User: My target is the DUF2505 domain-containing protein from Actinomycetaceae, and its site poses a mixed chemical problem. Greasy residues such as Phe33, Ile132, Met135 and Val136 sit close to charged ones: Arg61, Arg63, Asp146, Lys149 and Arg150. A binder has to cover the first group without leaving the second unanswered. I have an 86-residue minibinder as a starting point, and every substitution I ask about is in that binder.
Target sequence: MQVNGDAQYQCSPEAFVEISTNGDFVQTRFGDFIREAVVEYPQAGAVSVRGQLNPEALPARARSAVENQVLIEYDEVWTQVAPRHFQARCTLNAEAVSVSAHLTQSVSPVEWDLNQCQWALNGEYRIAIPLIGRMVEATVASHFDDFFKREHKIVDTWLKRHAGEYYIAE
Starting binder sequence: PEIPPGLTPEELFRWAARVLREADFDDEDELEDFADEVYDRFEEIFDEADRRLSTERERRRNRIYYENFIVAAAALFVLARIRLRQ

Computed backbone of the complex, before any changes:
Amino acid sequence: MQVNGDAQYQCSPEAFVEISTNGDFVQTRFGDFIREAVVEYPQAGAVSVRGQLNPEALPARARSAVENQVLIEYDEVWTQVAPRHFQARCTLNAEAVSVSAHLTQSVSPVEWDLNQCQWALNGEYRIAIPLIGRMVEATVASHFDDFFKREHKIVDTWLKRHAGEYYIAE
Amino acid sequence: PEIPPGLTPEELFRWAARVLREADFDDEDELEDFADEVYDRFEEIFDEADRRLSTERERRRNRIYYENFIVAAAALFVLARIRLRQ
Repeated sequence: MQVNGDAQYQCSPEAFVEISTNGDFVQTRFGDFIREAVVEYPQAGAVSVRGQLNPEALPARARSAVENQVLIEYDEVWTQVAPRHFQARCTLNAEAVSVSAHLTQSVSPVEWDLNQCQWALNGEYRIAIPLIGRMVEATVASHFDDFFKREHKIVDTWLKRHAGEYYIAE
Repeated sequence: PEIPPGLTPEELFRWAARVLREADFDDEDELEDFADEVYDRFEEIFDEADRRLSTERERRRNRIYYENFIVAAAALFVLARIRLRQ
């Protein structure tokens, strides 16, 4: 199932890469969904997240079906693809529930402002549950706007809390 | 909203997803009450199907199918909770 998103953030492309790989930022993104997430930095510009699905993220009636049985794995690796342009290869896996995603993030400069960047996300996800997986994928796709809204709010909130840290004087 | 009678598991899943996209829930308790109703209806559908089965292999397959829908519906409610908290 294809997925696409875009946003404009109030930081430089370089700053976004630093934010996206910051351990506290990553914990904010995943903390509601992963219990006791382990965050690692396998190389410069990379972040790796591992942990069990948080049962409190689920409806009470579903918790026994998935509690402590779902390992979530997320990997994000940034590279510079042109001056001031960066891309990340992102992968998400939750094998126990047959979920995977392969995504590309990109950040690029905004010509008139060093303290803005254009962000885009493109890729695909799969929910390979036998017989019903394609139906579930299509149904979940219609709800992605709320997920993206949450992700954008996390970035915007981070930038407000760290207002002077990322600012580039012209 | 009241769950229509006679839905297949696939129809119930799609119906619930549509309600979750279109409805405004007042709080998480209202959302959890709706989740309980949807899960109760899944259980009713699969309990009735189980009563019509005659072999352990058929019953095991039906249980797996049921569990797949329980997991699939959980994804909908996670997304709905994300919407509610915004």

Advisor: The starting design is the current lead until a variant beats it. The structures and the binding outcomes here are all computed, not measured, and may be mistaken. In the starting model, helix 1 of the binder lies near the target's Met135, helix 2 faces Pro59 and Arg61, and helix 3 runs along much of the rest of the site.

User: If E10Q on helix 1 and E32Q on helix 2 were made together, would you call the result a stronger or weaker binder?

Advisor: Weaker, by prediction, so the starting design stays the current lead. Gln10 still rests on the target's Met135, as Glu10 did. The clearer change is at position 32: the Glu32 side chain hydrogen-bonds to the backbone of the target's Ala60, and Gln32 makes no lasting contact. Losing that bond may contribute, but the pair was changed together, so neither substitution can be blamed alone.

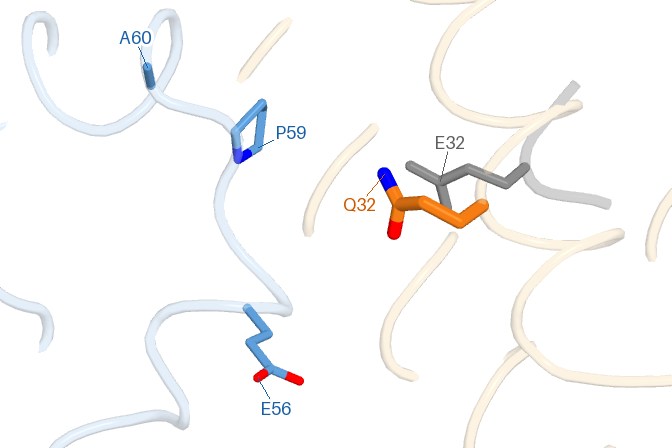
Close-up of E32Q, with the old side chain in gray, the new one in orange and the target's Glu56, Pro59 and Ala60 in blue. In every panel, a dashed line is a polar contact in that particular model; the text follows the consensus of the predictions, so the two can differ.

User: Explain what N68T and R81V, both on helix 3, do to the binding of the binder.

Advisor: Together they are predicted to impair it severely, and the current lead is unchanged. Thr68 keeps the contact Asn68 had with the target's Ile129 and adds Ile132. Arg81, though, hydrogen-bonds through its side chain to the backbone of the target's Glu56 and Ala57, while Val81 has no steady contact. A likely reason is that valine's side chain cannot hydrogen-bond, though the variant doesn't separate the two changes.

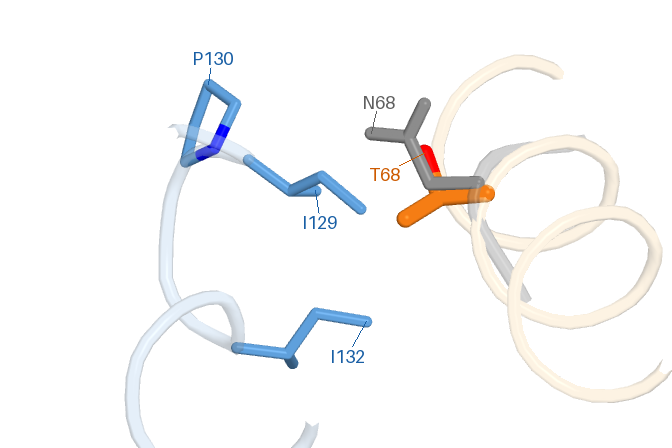
Close-up of N68T beside the target's Ile129, Pro130 and Ile132.

User: Is the pair E32L on helix 2 and R83L on helix 3 likely to be harmful to binding?

Advisor: Yes, likely very harmful, so the lead stands. Leu32 gives up Glu32's hydrogen bond to the Ala60 backbone and lies against the target's Pro59 instead. Leu83 stays against the target's Asp146 and also reaches Phe147. Contact is not lacking, then; what goes is polar and charged character. Leucine has no positive charge to set against Asp146, which probably matters, but the shares of the two substitutions are unknown.

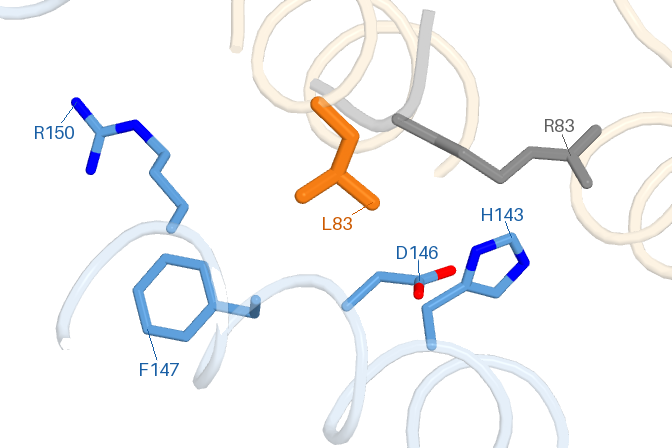
Close-up of R83L, with the target's His143, Asp146, Phe147 and Arg150.

User: Does combining E10L on helix 1 with I82Y on helix 3 help or hurt?

Advisor: It hurts, according to the prediction, and the current lead is kept. Leu10 still touches the target's Met135. Tyr82 keeps Ile82's contacts with Phe33, Phe147 and Arg150, and adds hydrogen bonds to Arg150 and Glu151. Elsewhere, the binder's Phe13 and Phe69 both lose Met135. The extra polar contacts evidently don't make up the difference, and the contact changes alone don't settle why.

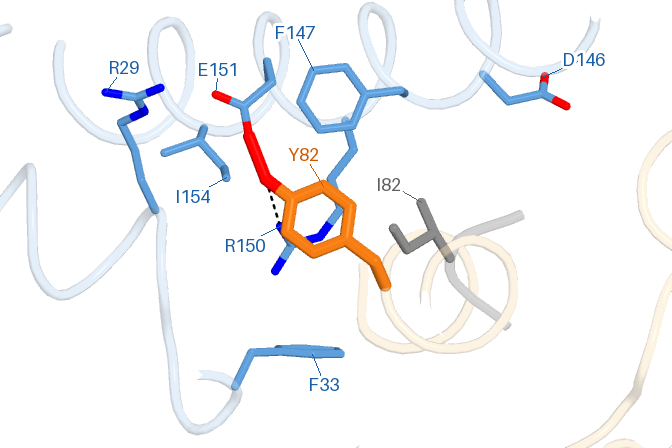
Close-up of I82Y, with the target's Arg29, Phe33, Asp146, Phe147, Arg150, Glu151 and Ile154.

User: What happens to binding in the variant with E10L on helix 1 and V78K on helix 3?

Advisor: It likely goes down, and by a large margin; the lead does not change. Leu10 again keeps Met135. Val78 sits against the target's Phe33 and Leu58, whereas Lys78 keeps only Phe33. A charged lysine is probably a poor match for that greasy pair. The Glu32 bond to the Ala60 backbone also disappears, so the damage is not confined to one spot.

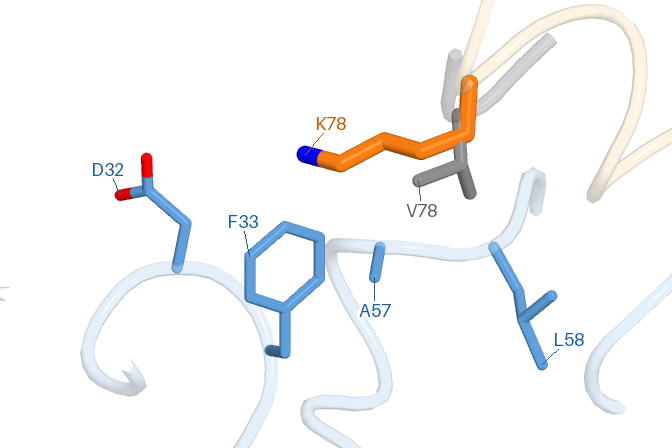
Close-up of V78K, with the target's Asp32, Phe33, Ala57 and Leu58.

User: If F13T on helix 1 and F69Y on helix 3 were made, would you call the result a stronger or weaker binder?

Advisor: A weaker one is expected, leaving the current lead in place. Phe13 covers the target's Met135, Val136 and Thr139; Thr13 holds only Met135. Phe69 touches Ile132 and Met135, and Tyr69 retains just Ile132. Threonine is smaller and more polar than phenylalanine, so thinner greasy cover around Met135 is a plausible cause. The two effects cannot be told apart.

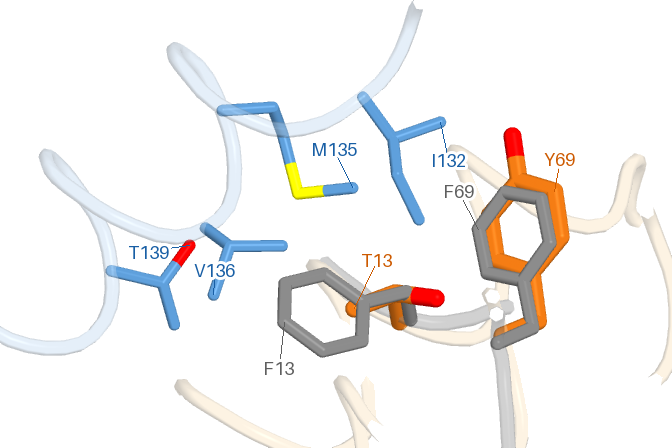
Close-up of F13T and F69Y, with the target's Ile132, Met135, Val136 and Thr139.

User: Explain what N68F and R83Y do to the binding of the binder. Both are on helix 3.

Advisor: They are predicted to weaken it greatly, so the lead remains as it was. Before the change, Asn68 touches the target's Ile129 and Arg83 lies against Asp146. Afterwards, the model cannot place either new side chain reliably, so there are no contacts to reason from. The removal of Arg83's positive charge beside Asp146 may play a part, but that is only a suggestion.

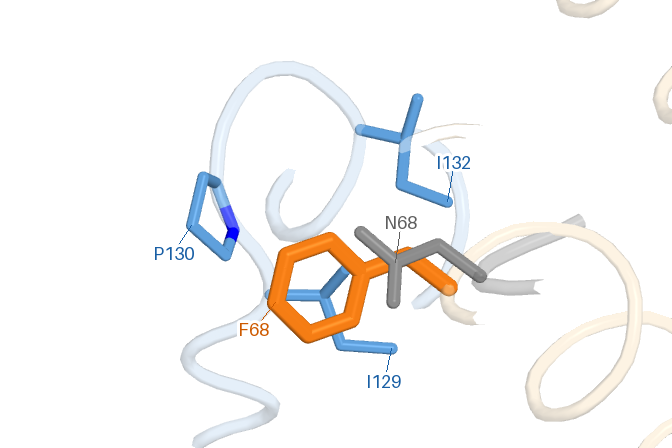
Close-up of N68F, with the target's Ile129, Pro130 and Ile132.

User: Is it likely to be harmful to put A17Y on helix 1 together with I70K on helix 3?

Advisor: Yes, strongly so in the prediction, and the current lead holds. Tyr17 looks busy: it touches the target's Thr139 and His143 and hydrogen-bonds to Ser142, while the backbone bond from position 17 to His143 is lost. Ile70 lies on the target's Ala62 and Ala65, but Lys70 only grazes Ala65. Placing a charge where a greasy side chain had been is a likely cost, although Tyr17 may share the blame.

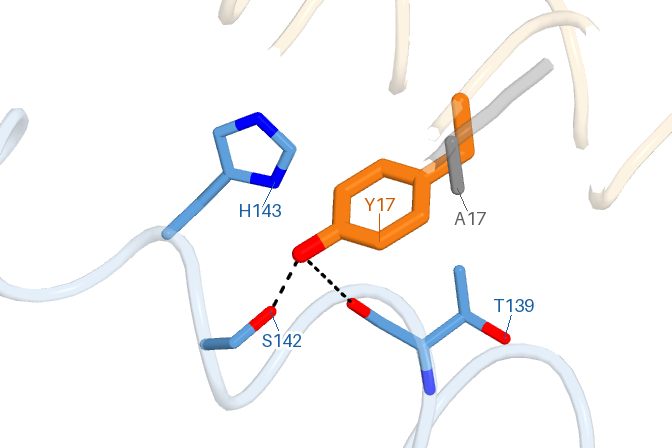
Close-up of A17Y, with the target's Thr139, Ser142 and His143.

User: Does the variant with A74L and L84A, both on helix 3, help or hurt?

Advisor: It hurts badly, on the computed ranking, and the lead is retained. Ala74 touches the target's Pro59; the larger Leu74 reaches Leu58, Ala62 and Val66 instead. Position 84 has no steady target contact before or after. Nearby, the binder's Tyr39 trades Pro59 for Ala62, and Ile70 loses Ala62. Leucine's extra bulk may disturb its neighbors, but L84A could also matter in ways the contacts don't show.

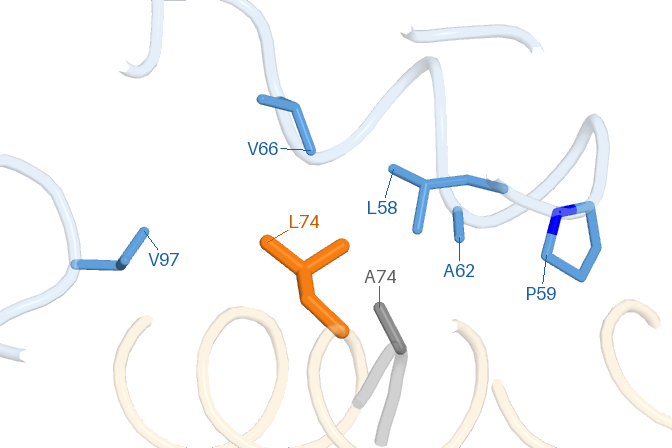
Close-up of A74L, with the target's Leu58, Pro59, Ala62, Val66 and Val97.

User: What happens to binding in the variant with R21G on helix 1 and R81E on helix 3?

Advisor: It likely goes down, so the current lead is untouched. Arg21 hydrogen-bonds to the target's Ser142 and rests on His143; Gly21, with no side chain to offer, has only a backbone bond to His143. Glu81 still lies against Ala57 but loses Arg81's hydrogen bonds to the Glu56 and Ala57 backbone. Both sites lose side-chain hydrogen bonds, which may explain the drop, in unknown proportions.

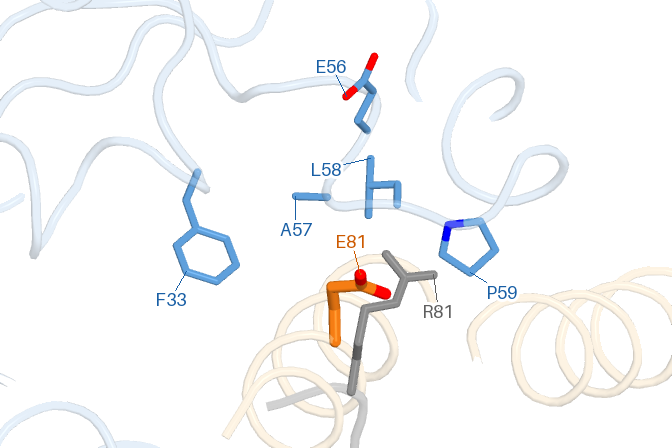
Close-up of R81E, with the target's Phe33, Glu56, Ala57, Leu58 and Pro59.

User: If L76I on helix 3 and Q86N in the C-terminal loop were made, would you call the result a stronger or weaker binder?

Advisor: Stronger, by prediction, and this variant becomes the current lead. Asn86 keeps Gln86's side-chain hydrogen bond to the backbone of the target's Asp146 and its contact with Lys149, and adds Arg150. Position 76 hardly meets the target either way: Leu76 grazes Thr139 and His143, Ile76 only Thr139. The visible gain is at Asn86, but the variant doesn't prove that it is responsible.

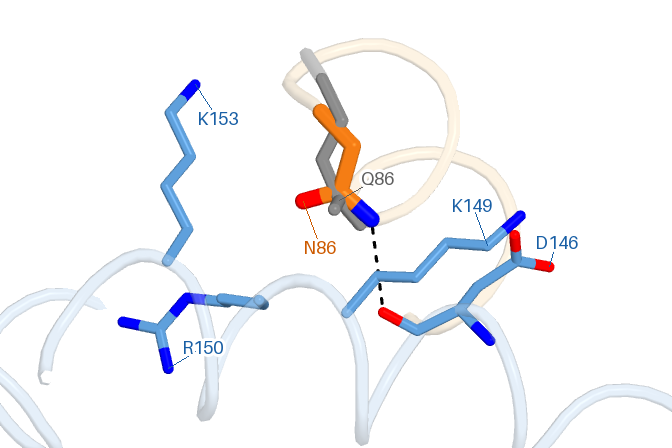
Close-up of Q86N, with the target's Asp146, Lys149, Arg150 and Lys153.

User: Starting from that new lead, explain what R81E and R83N on helix 3 do to the binding of the binder.

Advisor: They are predicted to impair it heavily, so the lead with Ile76 and Asn86 stays. Glu81 touches the target's Ala57 but again lacks the hydrogen bonds to the Glu56 and Ala57 backbone. Asn83 still lies against Asp146, yet it is neutral where Arg83 is positive. Lost charge pairing with Asp146 is a reasonable suspect alongside the lost bonds.

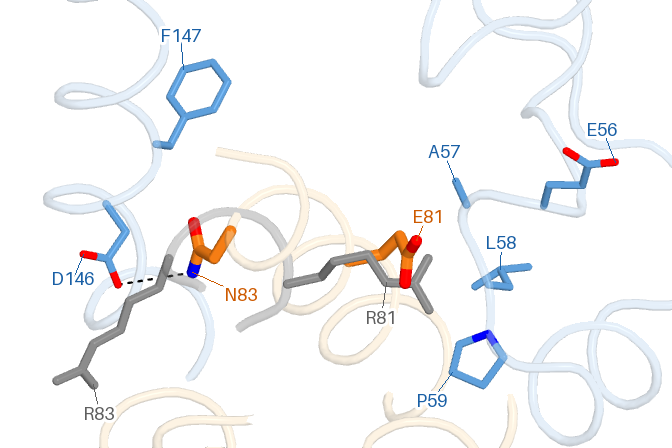
Close-up of R81E and R83N, with the target's Glu56, Ala57, Leu58, Pro59, Asp146 and Phe147.

User: Is the combination of F69V and A75I, both on helix 3, likely to be harmful to binding?

Advisor: No, likely neutral: binding is predicted to be about the same, and the current lead is not replaced. Val69 is smaller than Phe69, losing the target's Met135 and only brushing Ile132. Ile75, however, rests on Val136, where Ala75 barely met Val140. Greasy contact lost at one position and gained at the other may roughly cancel, so this doesn't show that F69V is harmless alone.

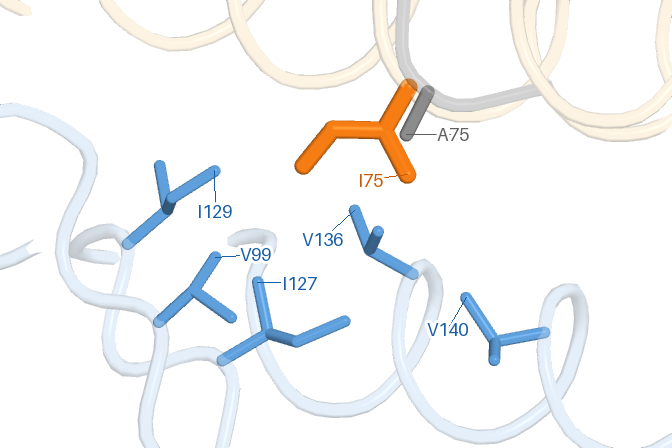
Close-up of A75I, with the target's Val99, Ile127, Ile129, Val136 and Val140.

User: Does making D40N on helix 2 and R81E on helix 3 help or hurt?

Advisor: It hurts, in the model's ranking, and the lead carries on unchanged. Asp40 forms a salt bridge with the target's Arg61; Asn40 keeps a hydrogen bond to it but has no negative charge. Glu81 merely brushes Ala57 and, as before, lacks the backbone hydrogen bonds of Arg81. Weaker charge pairing and fewer hydrogen bonds both fit the result, and this variant cannot rank them.

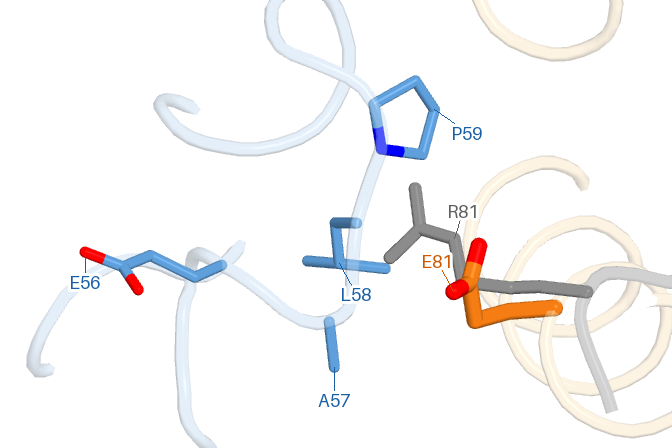
Close-up of R81E, with the target's Glu56, Ala57, Leu58 and Pro59.

User: What happens to binding in the variant with A74G and R83K on helix 3?

Advisor: It likely stays put, so the current lead is kept. Ala74 and Gly74 both make only light contact with the target's Leu58, Pro59 and Ala62. Lys83 lies against Asp146 just as Arg83 does, and it keeps the positive charge, which probably helps explain why little changes.

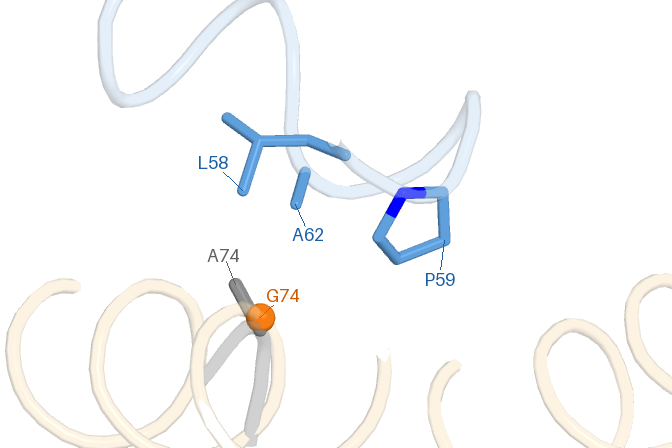
Close-up of A74G, with the target's Leu58, Pro59 and Ala62.

User: If N68Y and V71L on helix 3 were made, would you call the result a stronger or weaker binder?

Advisor: Stronger, as predicted, and it takes over as the current lead. Asn68 touches only the target's Ile129, while Tyr68 spreads over Ile129, Pro130 and Ile132. Val71 rests on Val97; Leu71 just grazes Val66. Tyrosine's large aromatic ring suits this greasy loop, so it is the likelier source of the gain, though V71L came with it.

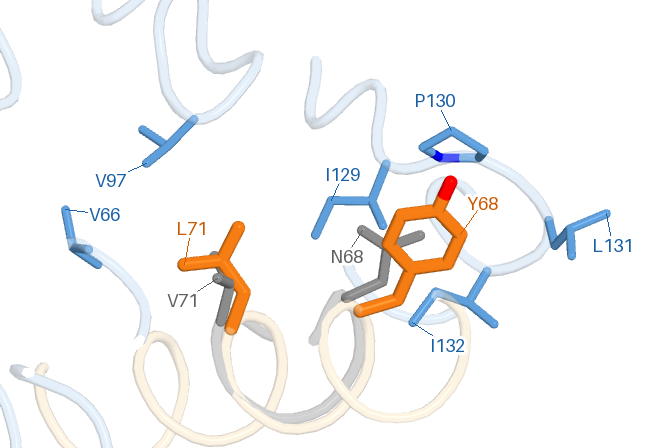
Close-up of N68Y and V71L, with the target's Val66, Val97, Ile129, Pro130, Leu131 and Ile132.

User: With Tyr68 and Leu71 now in the lead, explain what F13L on helix 1 and E43N on helix 2 do to the binding of the binder.

Advisor: They are expected to impair it greatly, and the lead survives. Leu13 keeps the target's Met135 but loses Val136 and Thr139, which Phe13 also covers. Glu43 makes a salt bridge with Arg61; the neutral Asn43 scarcely touches it. The binder's Asp36 gains a salt bridge to Arg61, evidently without rescuing the variant. Lost aromatic cover and lost charge could both contribute.

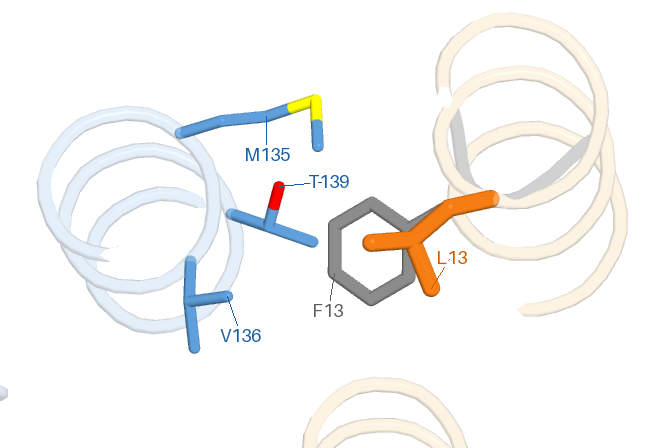
Close-up of F13L, with the target's Met135, Val136 and Thr139.

User: Is putting Y39F on helix 2 and R83K on helix 3 likely to be harmful to binding?

Advisor: No, likely neutral, with predicted binding comparable to before, so the current lead is not displaced. Phe39 keeps Tyr39's contacts with the target's Pro59 and Arg61 and adds Ala62. Lys83 again stays on Asp146 with its positive charge. Both swaps preserve the main character of the side chain, aromatic in one case and positive in the other, which may be why little shifts.

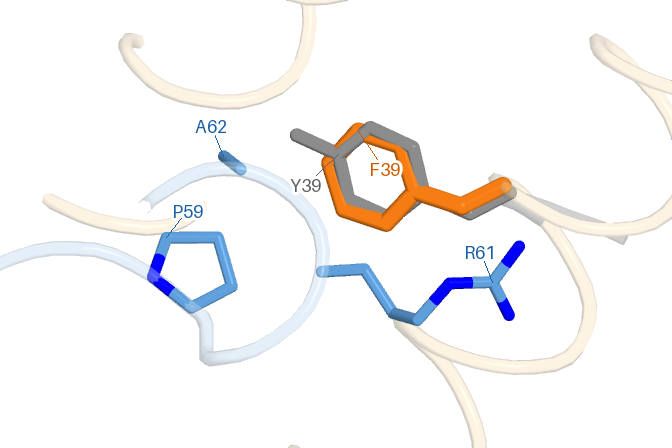
Close-up of Y39F, with the target's Pro59, Arg61 and Ala62.

User: Which design is the best overall, and what does it carry?

Advisor: It is the starting design plus L76I, Q86N, N68Y and V71L, and it is predicted to bind far better than the start.
Final binder sequence: PEIPPGLTPEELFRWAARVLREADFDDEDELEDFADEVYDRFEEIFDEADRRLSTERERRRNRIYYEYFILAAAAIFVLARIRLRN

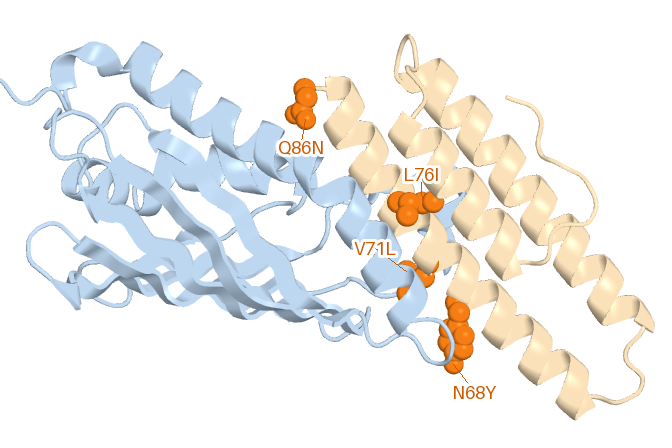
The whole final complex, with the target in pale blue, the binder in pale orange and the side chains that differ from the start as orange spheres.

User: So what does this target want from a binder?

Advisor: The predictions favor greasy cover in the middle and matched polar groups around it. On helix 1, keep Phe13 over Met135, Val136 and Thr139; the threonine and leucine variants both fall. On helix 3, keep Ile70 and Val78 greasy, since the variants that put lysine there drop sharply. An aromatic tyrosine at 68 looks good against Ile129, Pro130 and Ile132, but phenylalanine there, paired with R83Y, does not, so being aromatic may not be enough.

For the charges, keep Asp40 and Glu43 negative toward Arg61, and position 83 positive beside Asp146, where lysine seems to serve as well as arginine. Keep Glu32 and Arg81 for their side-chain hydrogen bonds to the target's backbone: every variant that changes either one is predicted to be weaker. Asn86 appears to suit the edge near Asp146, Lys149 and Arg150.

Avoid bulk at position 74, where leucine goes with a large loss and glycine with none. Don't count contacts alone, either: Tyr82 and Tyr17 both gain some in variants that fall. Because substitutions were made in pairs, these are leanings to test one at a time, not settled rules.